# Side-chain replacements in a minibinder against a TPR-like protein

The target is a TPR-like protein from Dimargaritaceae.

Target sequence: MACFASATSPPPSGQSPSTSQTQADSSLAAGAEAFQAGNLTDALVHFQASVDASPSSAAYYNIGVCHYQLQQFPEAATAWDHSLELDPHRADVHLNLASVAFMHLKDTPRALEHLAAASRMDPQDGEIFYNYGCILESTGQLAQAIEKYQQAVDLGIERAKVNLRNAMARAMQQKAADSNKQQSE

Starting minibinder sequence: MSQDERDDEITREDEMIARLALRMARELAEEGEFEAAREIAAAIEPFLVRMEKRSAEVQRRRAAR

Predicted complex (target, then binder):
Amino acid sequence: MACFASATSPPPSGQSPSTSQTQADSSLAAGAEAFQAGNLTDALVHFQASVDASPSSAAYYNIGVCHYQLQQFPEAATAWDHSLELDPHRADVHLNLASVAFMHLKDTPRALEHLAAASRMDPQDGEIFYNYGCILESTGQLAQAIEKYQQAVDLGIERAKVNLRNAMARAMQQKAADSNKQQSE
Amino acid sequence: MSQDERDDEITREDEMIARLALRMARELAEEGEFEAAREIAAAIEPFLVRMEKRSAEVQRRRAAR
Repeated sequence: MACFASATSPPPSGQSPSTSQTQADSSLAAGAEAFQAGNLTDALVHFQASVDASPSSAAYYNIGVCHYQLQQFPEAATAWDHSLELDPHRADVHLNLASVAFMHLKDTPRALEHLAAASRMDPQDGEIFYNYGCILESTGQLAQAIEKYQQAVDLGIERAKVNLRNAMARAMQQKAADSNKQQSE
Repeated sequence: MSQDERDDEITREDEMIARLALRMARELAEEGEFEAAREIAAAIEPFLVRMEKRSAEVQRRRAAR
């Protein structure tokens, strides 16, 4: 039975799978309640039941958060990949993937790809540029890190000022050291 | 990447670092952080000298081809 009747035609057969969607919505809500109560394994059971009934980006996102808090990092990344398959335009999921990829999976190229995507989707979020700068600095890409830290500072991220100053001093000193080494050889 | 492309990339990076370092020294001084401003400024001068020397060397190599 449709939520409202069409005055001129029967509802298409695909428009009334309300039992599966109702089950998915109920399971999603139950998972959120368990999560708020701190019951991560119960939350996972409910979120999994939600995606089994009807896949959604929100349910996969929550599965990823639960896995992350349980320190199950490959599982968190897999769930967040599924979330992006269903909704590619979620900067918050890209950021979570970048964090887990860099911090826990040692996959810097993957982390940088997701940071680039997040920065295109939310170019006014200075936190994205701050995290981008931190990862670039950790891999020795000082010039690029300086650029991202300056973007973060310009967007109001005060703590990025210290990182910018330190990265700039190191970059200028590294260039001086390289020049002196060439001259002494 | 060709040597010319690598040289151009280094030039762009050096110019950006110099520009942002000068901006930082000015902004620190405007905020009253004079010791920090002087520390950055002290690093800028030798960096600019090396940047100019490198640029001249790159130009000399290209002219010799």

All structures and binding effects described here are predicted by computation, and none is measured experimentally.

## Trial 1: A36G, I44V and F47Y

Once A36G, I44V and F47Y are made in helix 2, the binder is predicted to grip the target more loosely than the starting design, which remains the incumbent. Y47 preserves the phenylalanine's contacts with target M172 and K175 and adds a hydrogen bond to the backbone of target A171. However, V44 loses a marginal contact with target M172, while G36, like the alanine, only grazes target R165. Glycine and valine may weaken the helix, but their effects are not isolated.

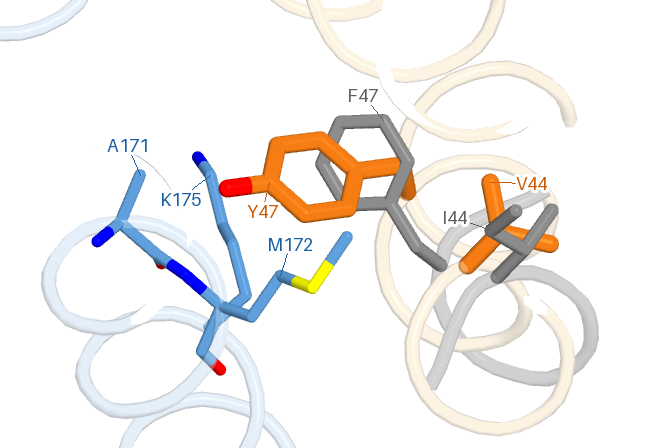
F47Y and I44V, with the old binder laid onto the new pose, showing old side chains in gray, new ones in orange and target A171, M172 and K175 in blue. In every panel, a dashed line is a polar contact in that particular model; the text goes by what most predictions agree on, which may be fewer bonds.

## Trial 2: I17M

I17M likely makes the binder looser than the incumbent, according to the prediction, and is not retained. The helix 1 isoleucine rests against target I146, whereas methionine also reaches target A143 and A171. Meanwhile, binder A21 loses contact with target M172. The wider reach may not repay the cost of ordering a more flexible side chain.

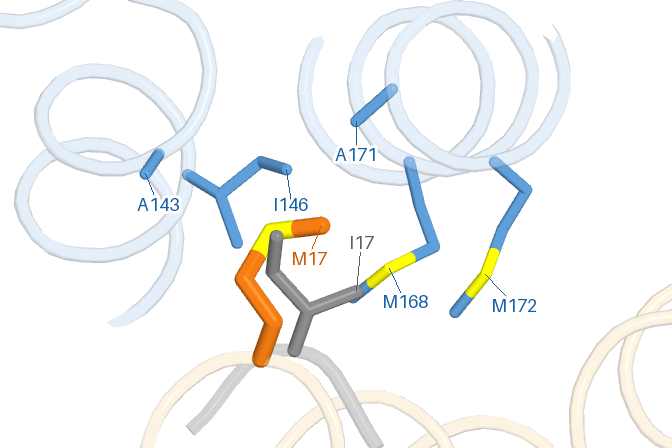
I17M among target A143, I146, M168, A171 and M172.

## Trial 3: I17Y, R23Y and M24Y

It would seem that I17Y, R23Y and M24Y leave predicted affinity far lower, so the incumbent stands. Beforehand, binder I17 meets target I146, R23 forms a salt bridge with target D154, and M24 lies against target L164 and R165. The variant cannot be placed reliably, leaving its contacts unknown. Crowding by the rings along helix 1 and removal of the positive charge are both plausible causes.

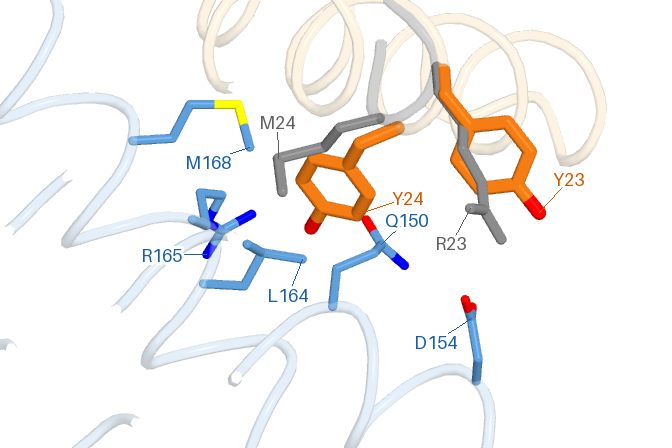
M24Y and R23Y, laid onto the earlier design's pose, with target Q150, D154, L164, R165 and M168.

## Trial 4: R23N

Against the target, R23N makes for a worse predicted binder and is dropped. Asparagine is short and neutral, and the salt bridge to target D154 disappears with no lasting contact in its place. Although packing also shifts at binder I17 and A21, the simplest inference is that this position benefits from arginine's reach and charge.

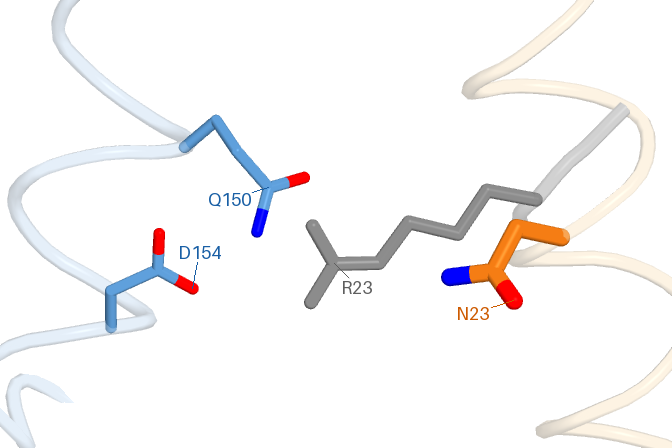
R23N beside target Q150 and D154.

## Trial 5: E31R

Computed against the incumbent, E31R is negative for binding and is set aside. This helix 1 glutamate only skims target K161, but arginine puts a positive charge close to that lysine. Exchanging weak attraction for repulsion probably accounts for the decline, suggesting that charge matters even at the edge of the interface.

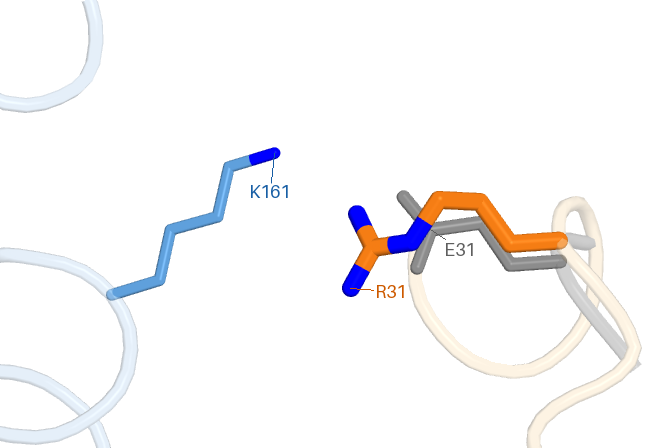
E31R beside target K161.

## Trial 6: M16L

Once M16L is made, the binder is expected to grip the target more tightly than the incumbent does. Leucine keeps the methionine's contact with target A143 and also lies against target E147. Nearby on helix 1, E13 gains a hydrogen bond to target Q144, and I17 reaches target A143 and A171. A branched, less flexible side chain that suits a helix may seat this whole segment better. The M16L design becomes the incumbent.

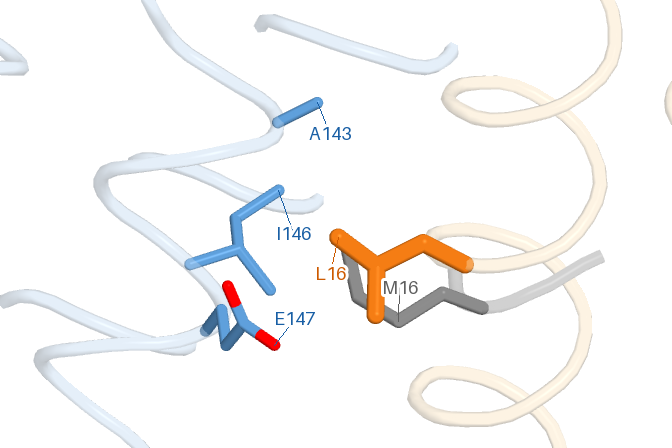
M16L with target A143, I146 and E147.

## Trial 7: I40M, A43D and R54F

Together, I40M, A43D and R54F likely make the modelled binder looser, and the incumbent is kept. On helix 2, M40 settles against target R165 and M168, where isoleucine only brushes R165. D43 has a fainter contact with target M172 than alanine does, and F54 scarcely reaches target Q182. Helix 1 also loses contacts, including the hydrogen bond from E13 to target Q144. The binder may shift as a whole, though no single replacement can be blamed.

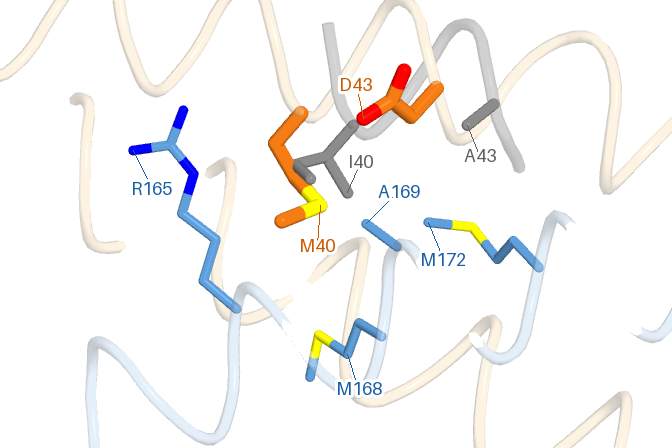
I40M and A43D with target R165, M168, A169 and M172.

## Trial 8: A18L, R23E and M24T

A18L, R23E and M24T appear to leave computed affinity far lower, and none is retained. In the incumbent, A18 has no persistent target partner, R23 engages target Q150 and D154, and M24 spans target L164, R165 and M168. No dependable arrangement emerges for the variant. Charge reversal at position 23 and a shorter side chain at position 24 could each disturb helix 1 binding.

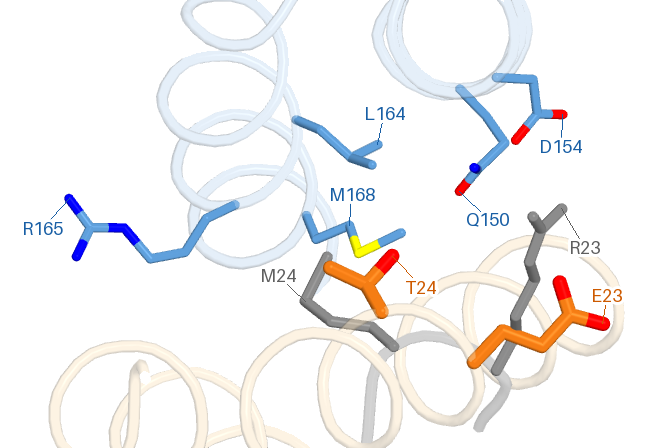
M24T and R23E with target Q150, D154, L164, R165 and M168.

## Trial 9: A43D

A43D alone makes for an essentially unchanged binder in the prediction, so the incumbent keeps its alanine. Aspartate sits against target M172 just as alanine does, perhaps with its carboxylate exposed to solvent. This replacement by itself therefore does not explain the decline in trial 7.

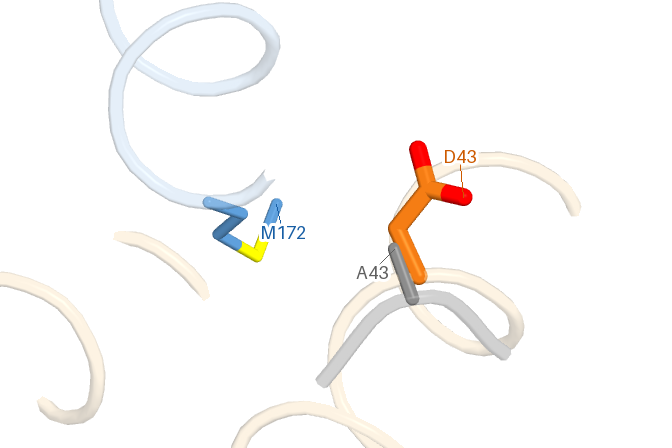
A43D beside target M172.

## Trial 10: R23E

Compared with the incumbent, R23E is computed to be strongly negative for binding and is discarded. Arginine lies along target Q150 and pairs with target D154, whereas the glutamate variant has no trustworthy placement. Repulsion between the carboxylates is a likely cause, consistent with the milder loss from neutral asparagine. This replacement could alone account for the result of trial 8.

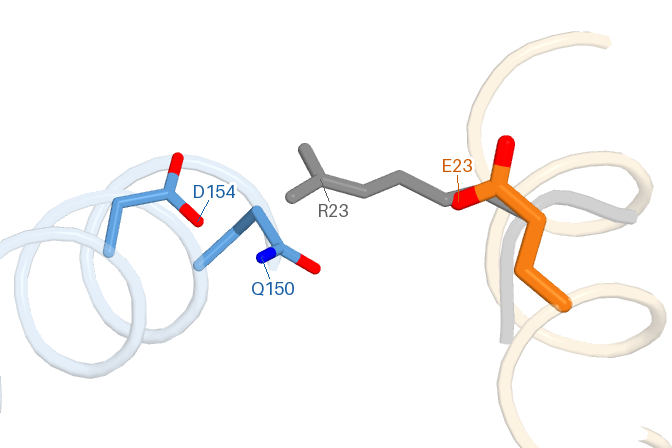
R23E beside target Q150 and D154.

## Trial 11: I10S

With I10S in place, the binder is predicted to hold the target far more loosely, and the incumbent stays. At this helix 1 position, both residues make only glancing contact with target K175, which does not explain so large a loss. Elsewhere, binder E13, L16 and R50 lose their respective contacts with target Q144, E147 and A176. Isoleucine may support the binder's own structure in a way that small, polar serine cannot.

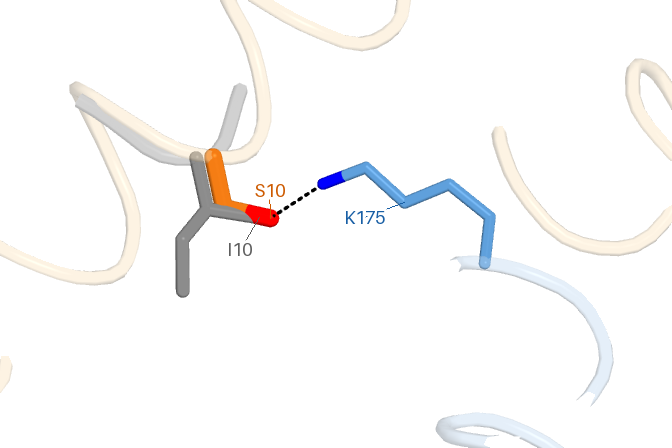
I10S beside target K175.

## Trial 12: I40T

I40T likely gives looser binding than the incumbent, as modelled, and is not carried forward. The isoleucine's light contact with target R165 vanishes, and binder A43, a turn further along helix 2, parts from target M172. Threonine is smaller and more polar, so it may give the neighbouring packing less support.

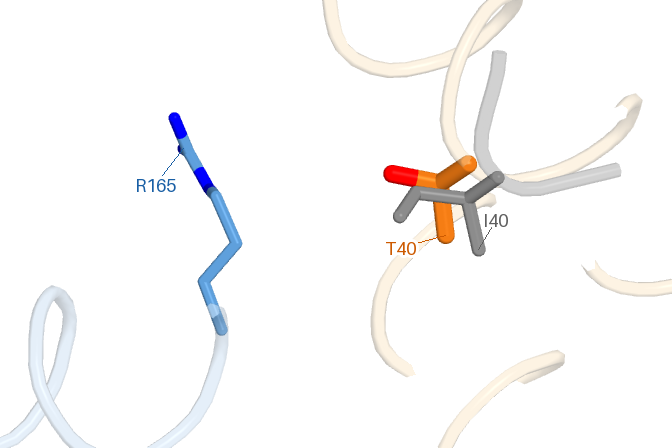
I40T beside target R165.

## Trial 13: E13D

It would seem that E13D leaves predicted affinity about where it is, and the incumbent retains glutamate. The shorter acid preserves the contact with target A143 and the hydrogen bond to target Q144, but gives up a salt bridge to target K175. Gains at target M172 may compensate: binder A21 now touches it, and binder R50 hydrogen-bonds to its backbone.

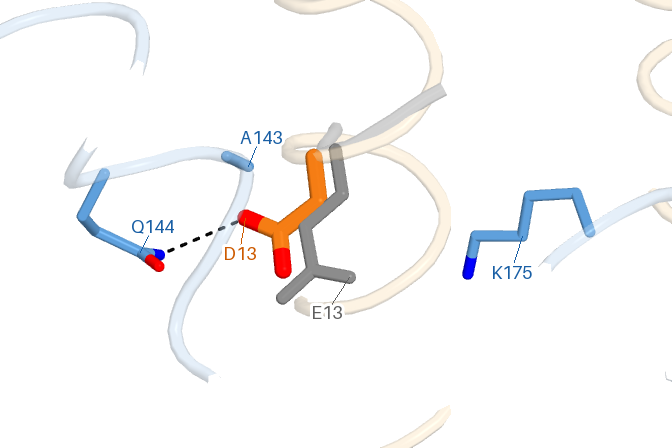
E13D with target A143, Q144 and K175.

## Trial 14: M24T

Against the target, M24T makes for a far worse predicted binder, leaving the incumbent in place. Methionine extends across target L164, R165 and M168, while threonine reaches only M168. Binder E13, L16 and A21 lose contacts as well. A long nonpolar side chain here appears to anchor helix 1, and its loss is another plausible cause of the result in trial 8.

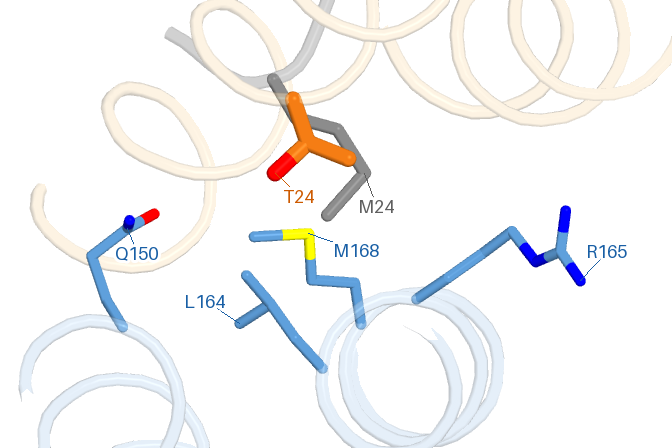
M24T with target Q150, L164, R165 and M168.

## Trial 15: L20H, A21R and A43V

The computed outcome of L20H, A21R and A43V is strongly negative for binding, so the incumbent remains. Before the change, binder L20 rests on target I146 and Q150, A21 on target M168, and A43 on target M172. The variant's position is too uncertain to assign contacts. A large, charged arginine may fit poorly in the alanine's space, and histidine may suit the leucine's site less well, but the effects cannot be separated.

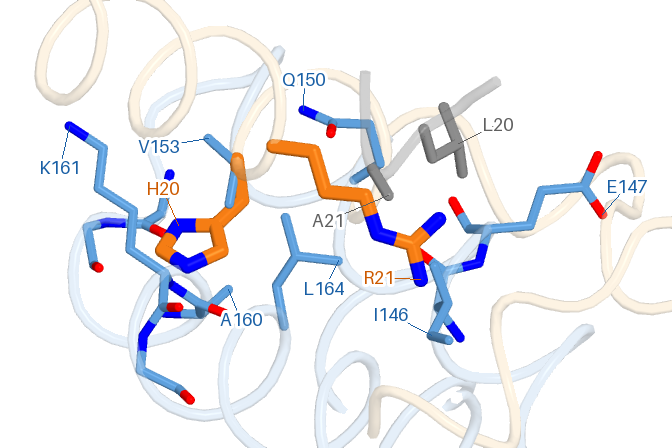
L20H and A21R, laid onto the earlier design's pose, with target residues including I146, E147, Q150 and L164.

## Trial 16: A43D, P46Q and R50Y

Once A43D, P46Q and R50Y are made, the binder is predicted to grip the target more tightly than the incumbent does, and all are carried forward. D43 stays against target M172 and adds a hydrogen bond to target Q173. Q46 brushes target A176, where proline has no regular partner, and Y50 lies against target K175 and S179 instead of A176 and S179. Binder I17, A21 and I44 also close in on target M172, although L16 leaves target A143 and I17 leaves target A171.

Removing proline may make helix 2 more regular, while tyrosine offers a flat surface to the lysine's hydrocarbon chain. Because A43D alone is neutral, the gain presumably requires P46Q, R50Y or both.

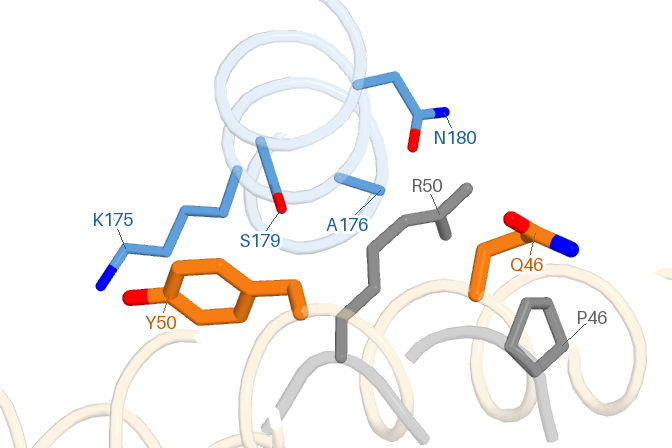
R50Y and P46Q with target K175, A176, S179 and N180.

## The final design

The best design carries M16L, A43D, P46Q and R50Y. It is predicted to bind far better than the starting design, and its interface is modelled with confidence.

Final sequence: MSQDERDDEITREDELIARLALRMARELAEEGEFEAAREIAADIEQFLVYMEKRSAEVQRRRAAR

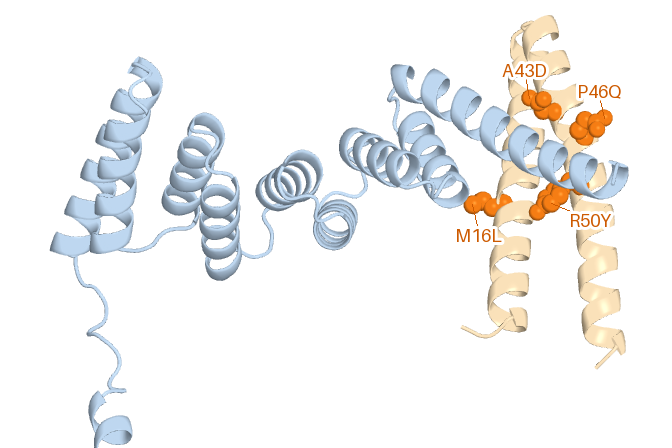
The final complex, with the target in pale blue, the binder in pale orange and side chains that differ from the start as orange spheres.

## What the target wants from a binder

The predictions favor a nonpolar face on binder helix 1, made of leucine at 16, isoleucine at 17 and a long methionine at 24, together with L20 and a small A21, neither of which is tested alone. This face covers target A143, E147, Q150, L164, R165, M168 and M172. Polar partners surround it: binder R23 pairs with target D154, D14 with target K175 and E39 with target R165, while either acid at 13 can hydrogen-bond to target Q144.

On helix 2, the favored arrangement gathers D43, I44 and F47 around target M172 and lays the aromatic F47 and Y50 against target K175, with glutamine replacing proline at 46. The replacements on this helix are supported only as a group.

The predictions argue against removing or reversing the charge at binder position 23, placing a positive charge near target K161, and introducing small polar residues at binder positions 10, 24 or 40. Added contacts do not guarantee improvement, as I17M shows, and a residue with as little target contact as binder I10 can still be important to keep.